# Mutations at the interface of an antibody Fv and an NTF2 family protein

The target is a nuclear transport factor 2 family protein from Sphingobacterium.

Target sequence: MKDQIFKLEKAYWTGMENHDLETVTNLTYFPCVLASKNGPRIMTEDDFKKVFEQAEGMEMKVNKIDDVKFHNASDEVAVIAYRIELMHKVKGEEVISKCACSSTWLKIENTWKCIQHAEADIELE

Starting Fv, numbered sequentially along each chain (H: heavy, L: light, target residues unprefixed): VH: EVQLVESGGGLVQPDGSLRLSCAVSGYSLDSGRTWNWIRQTPGKGLEWVASVNSKGETYYNPSVKGRITISRDGSKNTFYLQMNSLRAEDTAVYYCAKLPLLSSSSPEDVWGQGTLVTVSS VL: DIQLTQSPSSLSASVGDRVTITCRASKSLEFGWVSYLNWYQQKPGRAPKLLIYAESTLQSGVPSRFSGSGSGTHFTLTISSLQPEDFATYYCQQIFGDTLTFGQGTKVEIK

Folding the sequences together gives this model.
Amino acid sequence: MKDQIFKLEKAYWTGMENHDLETVTNLTYFPCVLASKNGPRIMTEDDFKKVFEQAEGMEMKVNKIDDVKFHNASDEVAVIAYRIELMHKVKGEEVISKCACSSTWLKIENTWKCIQHAEADIELE
Amino acid sequence: EVQLVESGGGLVQPDGSLRLSCAVSGYSLDSGRTWNWIRQTPGKGLEWVASVNSKGETYYNPSVKGRITISRDGSKNTFYLQMNSLRAEDTAVYYCAKLPLLSSSSPEDVWGQGTLVTVSS
Amino acid sequence: DIQLTQSPSSLSASVGDRVTITCRASKSLEFGWVSYLNWYQQKPGRAPKLLIYAESTLQSGVPSRFSGSGSGTHFTLTISSLQPEDFATYYCQQIFGDTLTFGQGTKVEIK
């Protein structure tokens, strides 16, 4: 189960890297609950599509995911947490950021969907 | 110590041309940052004019595109703003600046002292 | 094409007051869980100085009484206890896409 959920989490990030709205949408349960330093949000599918449209031309790459923690609360509920290092291109320059992330996955009709995601910034030293 | 020094400001006639220079010391233009021109008029705030990155790619405020060109010369560690067909609304203090983008560990932003460009009426 | 609107245009406050400045964007500035919004301080006769980048991250050497927060299109700069040296004009700035846009500025005057 851990390896399965980690594969899904990585597929979600790969979908984000590639601006692959179909993949990301298929992995998400809407509305999805988000939390970050920007506050809590509930995202509908329409909100998500708008974000993807507005991000056209933006570049982000996952450099590294490590320190993976996993807990299956049941056969149908899994929680994963990890550190992620991201590269953003801003005006053609590569900019690095790091976060601690968590996601909750729920098995719905034999498919896993992300129902919640949270991020906390990690300071670079 | 990183320093940016503007030069080339002054009084110019409408439809005239002016070339501003920003001499950079203590940091290479080829390092992964953007190099910017930002102007400020009395009664208005800051307005971004143009940027050039370490690879020579250029970015412009749509309001100045076609009249204004940013360029760089890595051998002189200097970047430039060529302003043509100048108008009264181009009257401002022009700053050159090295600005951080999203960096959490980059050096502080660095600004020049500003150079005044006045387009006479 | 991204517009930033700050509120208020100016304010007067006493030393020790909590001050809040808002910035509204015409479109979301978030991509990849990063908000592409910065805050600058400019004192009279001087060039601007970066205070906060990526919405809420404090630049090195900036006092902890400054903080940033927000979401997508709505952002705030807060000064928790205003000091005499905080007399200045404050600007938000977006770095989303290919443009750089500044808000029109908020002048903070000490009573």

All structures and binding outcomes here come from computational prediction, not laboratory measurement.

## The segment from H88 to E93

Round 1 combines H:N53→L with L:Y36→F. In the starting design, which is the first parent, H:N53 hydrogen-bonds to the K91 backbone and rests against E93, while L:Y36 lies on M58 and hydrogen-bonds to H88. Predicted affinity decreases, and the parent stays. The variant cannot be placed reliably on the target. Each mutation removes a hydrogen-bonding group, so either could be responsible.

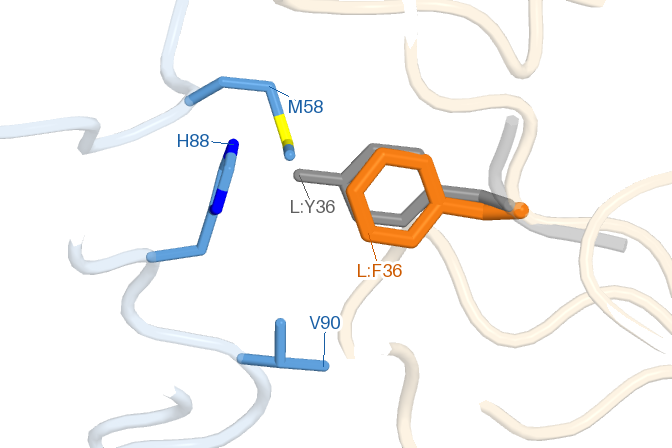
L:Y36→F beside target M58, H88 and V90, with the old side chain gray, the new one orange and target residues blue. Dashes in these pictures mark polar contacts in a single prediction; the text goes by what most predictions agree on, which may be fewer bonds.

Round 2 pairs L:Y36→F with H:K55→E, at a lysine that only grazes G92. The result is a predicted loss, and both are discarded. The binding mode is again uncertain. Suspicion falls on the shared removal of the tyrosine hydroxyl that bonds to H88, although neither round isolates it.

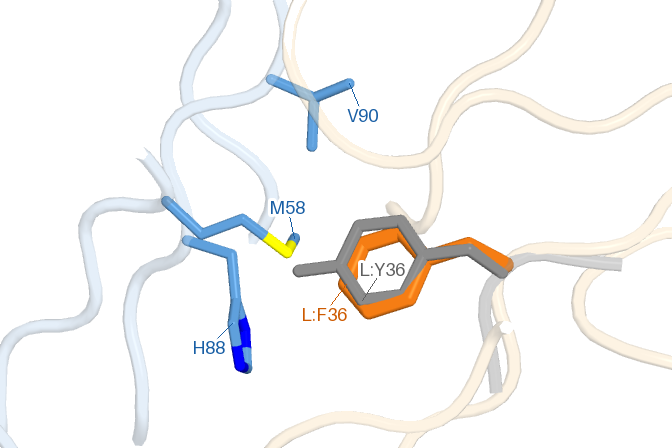
L:Y36→F in round 2, with target M58, H88 and V90.

In round 3, L:T99→P replaces a CDR-L3 residue whose backbone hydrogen-bonds to K91. Predicted affinity falls, so threonine remains. No dependable structure emerges, but the proline ring may restrict the backbone geometry that this bond needs.

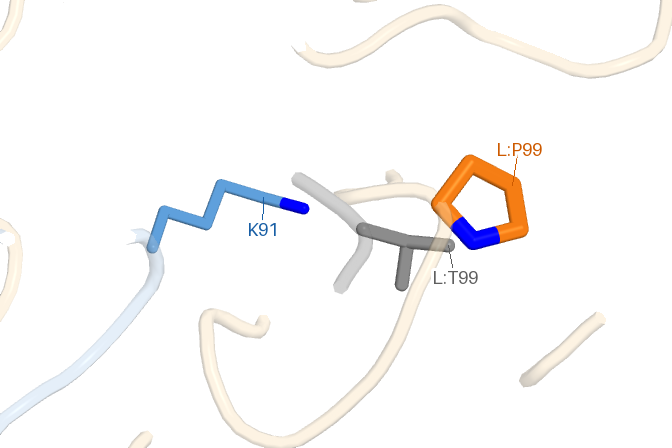
L:T99→P next to target K91.

## CDR-L2 and the other flanking loops

Round 4 introduces L:K27→Y and L:S56→T. The lysine leans on Q54, and the serine has only marginal contact with K37. The pair brings a predicted loss and is dropped. Both mutations add bulk and one removes a charge, but without a trustworthy complex the cause stays open.

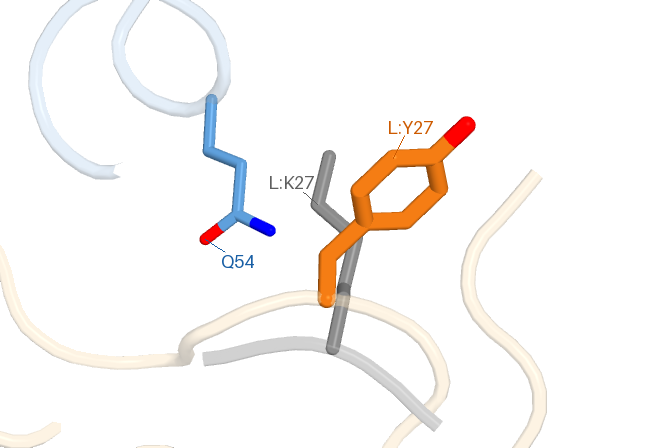
L:K27→Y next to target Q54.

Round 5 tests L:A54→H, where the alanine backbone hydrogen-bonds to K37. Predicted affinity decreases, and alanine is retained. The histidine's contacts are unresolved, though its larger ring may hinder the close approach of CDR-L2 to K37.

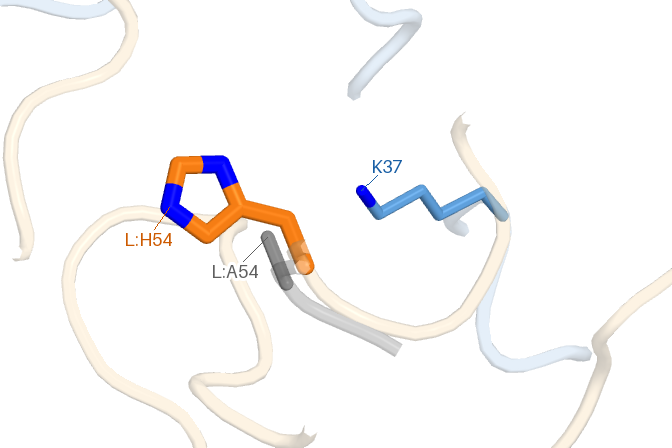
L:A54→H near target K37, with the variant superimposed on the parent's pose.

Round 6 makes H:S54→H and H:L102→E. The serine bonds to E93 through both backbone and side chain, and the leucine sits against H88 and V90. A predicted loss leaves the parent in place. The variant has no well-defined orientation. Losing the serine hydroxyl and placing a charge beside nonpolar V90 are both plausible costs.

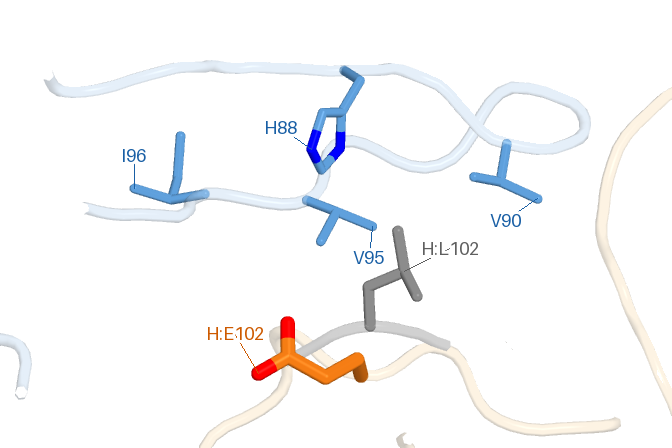
H:L102→E among target H88, V90, V95 and I96.

In round 7, H:S104→G removes a CDR-H3 side chain that merely brushes I96 and L124. Predicted affinity drops, and the mutation is set aside. Such faint contacts do not explain the result, and the new complex is too uncertain to interpret.

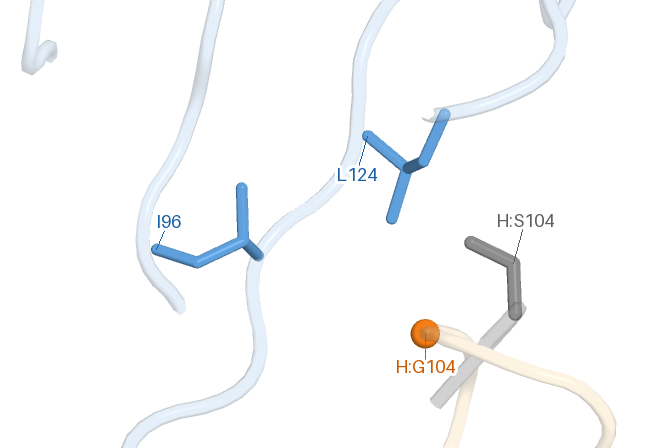
H:S104→G near target I96 and L124.

## The CDR-L1 tip and the heavy-chain loops

Round 8 adds a methyl group through L:G32→A, at a glycine that skims M60, L86 and H88. Predicted affinity increases, and this design becomes the parent. The alanine settles against M60. Elsewhere, L:W33 gains contact with M16 and F48, and L:S56 forms a hydrogen bond to N38. The methyl probably fills a small nonpolar gap and may also steady the loop.

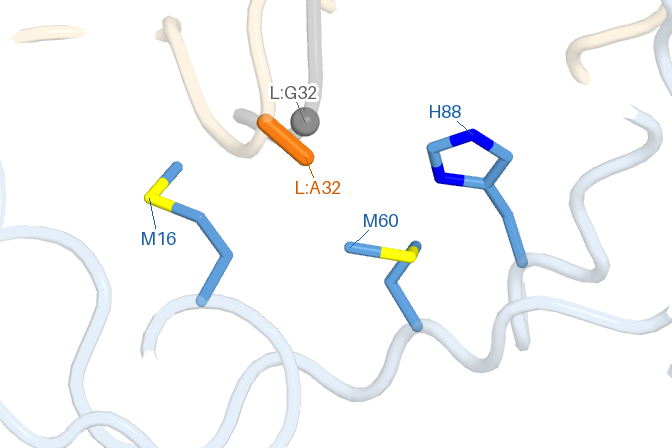
L:G32→A with target M16, M60 and H88.

Round 9 combines H:T34→L and L:W33→F. The threonine lies against K91, while the tryptophan contacts target M16, L34, F48 and E119. The outcome is a predicted gain, and both mutations carry forward. The leucine keeps the K91 contact, and the phenylalanine rests on H117 and E119. L:I95 picks up V90, whereas H:L102 leaves H88 and L:S28 loses its contact with Q54. Leucine may better match the aliphatic stem of K91, or the smaller ring may seat more easily; the two effects cannot be separated.

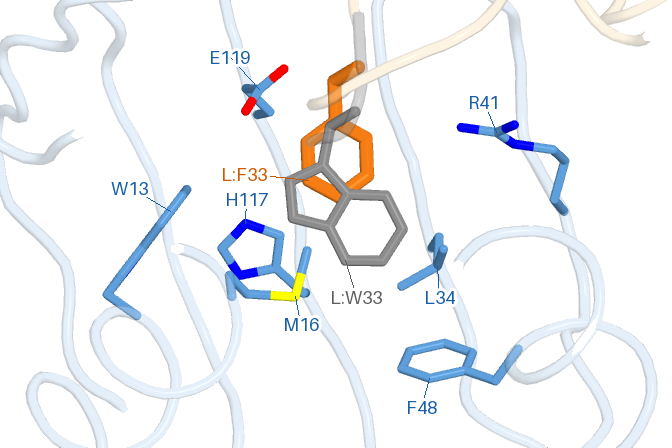
L:W33→F among target W13, M16, L34, R41, F48, H117 and E119.

Round 10 introduces H:N53→Y and L:A32→Y. The asparagine holds the K91 backbone and touches E93, and the alanine sits on M60. The predicted loss is large, so the round 9 parent stays. No reliable arrangement is found for the variant. Read alongside rounds 1 and 8, this suggests that H:53 needs its compact amide, that L:32 has room for a methyl but not a ring, or both.

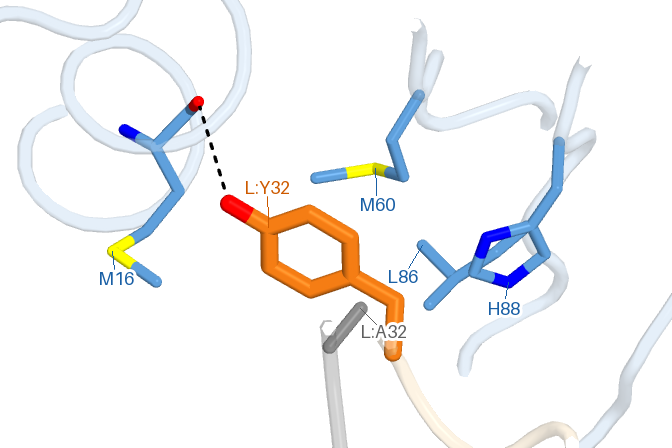
L:A32→Y with target M16, M60, L86 and H88.

Round 11 tries H:S104→I, where the serine now only grazes L124. Predicted affinity decreases, and serine is kept. The isoleucine makes just a glancing contact with D121, which explains little. Since glycine also gives a predicted loss, a small polar side chain may matter to the shape or solvation of this loop.

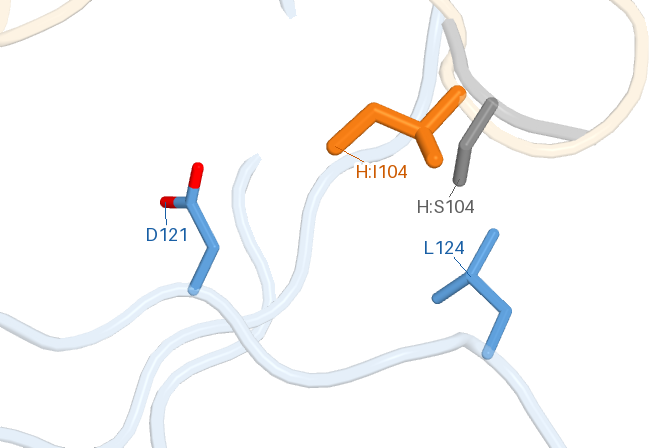
H:S104→I near target D121 and L124.

Round 12 pairs H:R33→G with L:V34→I. The arginine scarcely reaches E93, and the valine has no consistent target contact in this parent. A predicted gain makes the variant the new parent. The glycine remains marginal to E93, while the isoleucine reaches S97. Nearby, L:A32 shifts from M60 to L86, L:F31 leaves A55, and L:Y36 leaves M58. The longer side chain may help seat CDR-L1 against the target's strands, though removing the arginine could also contribute.

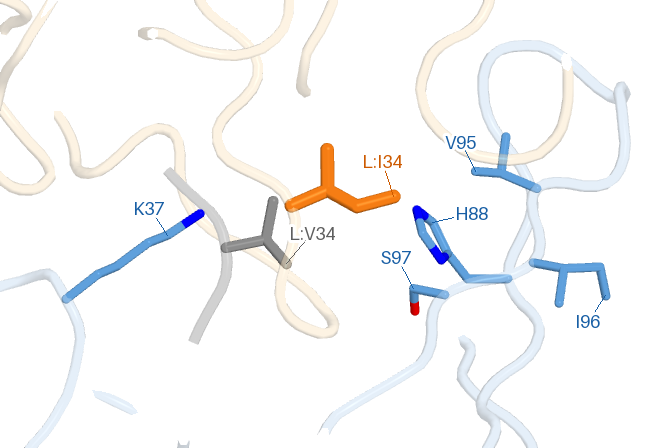
L:V34→I with target K37, H88, V95, I96 and S97.

## The surfaces around M58, E93 and E119

In round 13, L:F96→L replaces an aromatic ring that rests on M58. Predicted affinity increases, and the leucine joins the parent. It preserves the M58 contact, and the neighbouring L:I95 recovers a backbone hydrogen bond to K91 seen in the starting design. A smaller hydrophobic group probably lets CDR-L3 align better with that lysine.

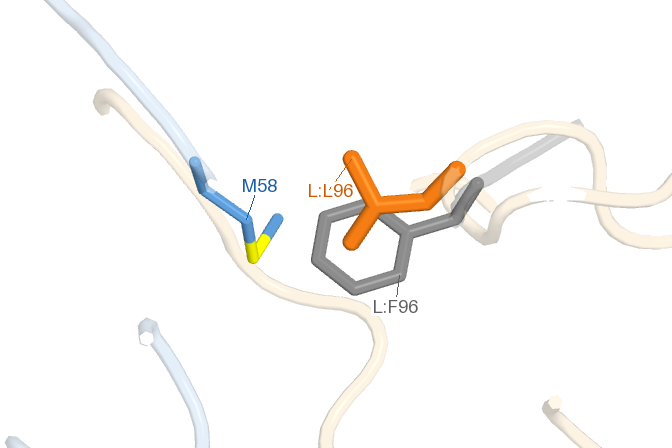
L:F96→L beside target M58.

Round 14 tests H:L101→Y at a leucine lying across V90 and E93. Predicted affinity is essentially unchanged, so the parent keeps leucine. Tyrosine touches the same residues, which suggests that its ring and hydroxyl are tolerated but add little.

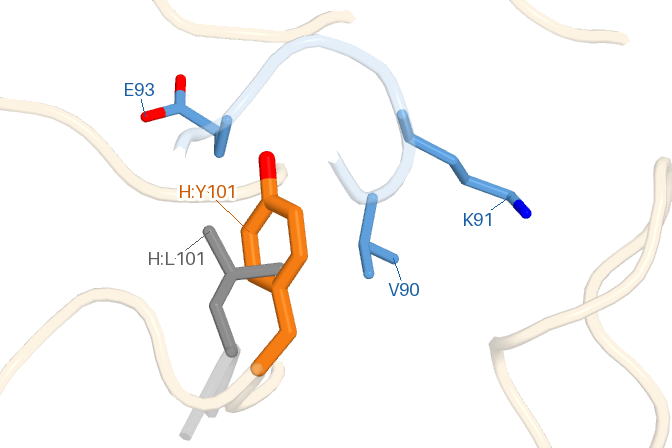
H:L101→Y with target V90, K91 and E93.

Round 15 makes H:G32→R and L:E30→Y. The glycine lightly touches E93, while the glutamate hydrogen-bonds to N38 but sits near the like charge of E119. The pair yields a predicted gain and is adopted. The arginine bonds to the E94 backbone, and the tyrosine lies along S36, K37 and N38 and hydrogen-bonds to E119. Meanwhile L:F31 loses E59, L:A32 loses L86, and L:F33 loses a backbone bond to K37. Exchanging repulsion for a hydrogen bond is a likely benefit, but the arginine's new bond may share the credit.

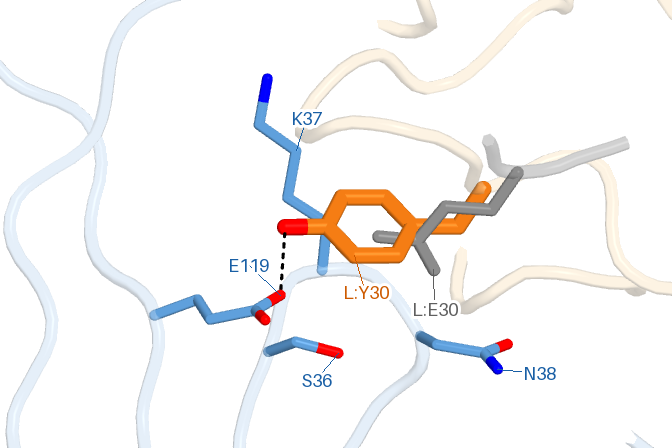
L:E30→Y with target S36, K37, N38 and E119.

## The interface as a whole

The round 15 design is the best overall, with a large predicted gain over the start. It carries H:G32→R, H:R33→G, H:T34→L, L:E30→Y, L:G32→A, L:W33→F, L:V34→I and L:F96→L.

Final Fv: VH: EVQLVESGGGLVQPDGSLRLSCAVSGYSLDSRGLWNWIRQTPGKGLEWVASVNSKGETYYNPSVKGRITISRDGSKNTFYLQMNSLRAEDTAVYYCAKLPLLSSSSPEDVWGQGTLVTVSS VL: DIQLTQSPSSLSASVGDRVTITCRASKSLYFAFISYLNWYQQKPGRAPKLLIYAESTLQSGVPSRFSGSGSGTHFTLTISSLQPEDFATYYCQQILGDTLTFGQGTKVEIK

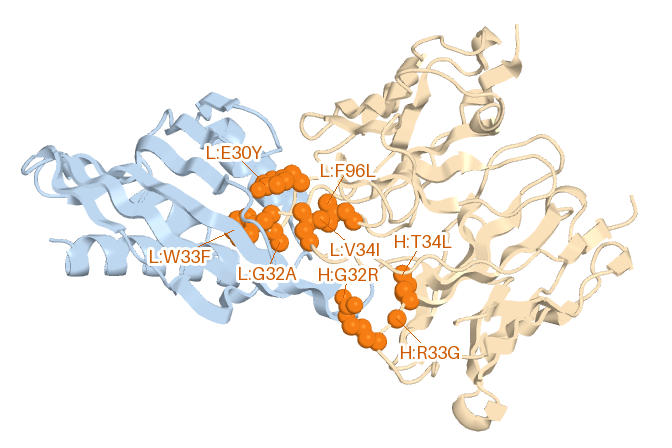
The final complex, with the target pale blue, the binder pale orange and side chains that differ from the start as orange spheres.

The predictions favor a CDR-L1 that mixes aromatic and compact nonpolar side chains. In the final model, L:F33 lies among W13, I84, L86, S97, K98, C99, C101 and E119, a different setting from that in round 9. L:F31 covers M58 and H88, the small L:A32 touches H88 and bonds to S97 through its backbone, and L:I34 rests on S97. Tyrosines at L:30 and L:36 supply hydrogen bonds to E119 and H88, respectively.

Around K91 and E93, the predictions favor polar bonds bordered by moderate hydrophobic bulk. H:N53 and H:Y59 bond to the K91 backbone, H:S54 to E93, and H:R32 to the E94 backbone, while the backbones of L:I95 and L:G97 also hold K91. Leucine suits H:34 against K91 and L:96 against M58, and is sufficient at H:101 over V90.

Single mutations argue against proline at L:99, histidine at L:54, and glycine or isoleucine at H:104. Less certainly, because the evidence comes from pairs, the predictions disfavor a bulky ring at L:32, acidic side chains facing E119 or V90, and replacement of the hydrogen-bonding side chains of H:N53, H:S54 and L:Y36.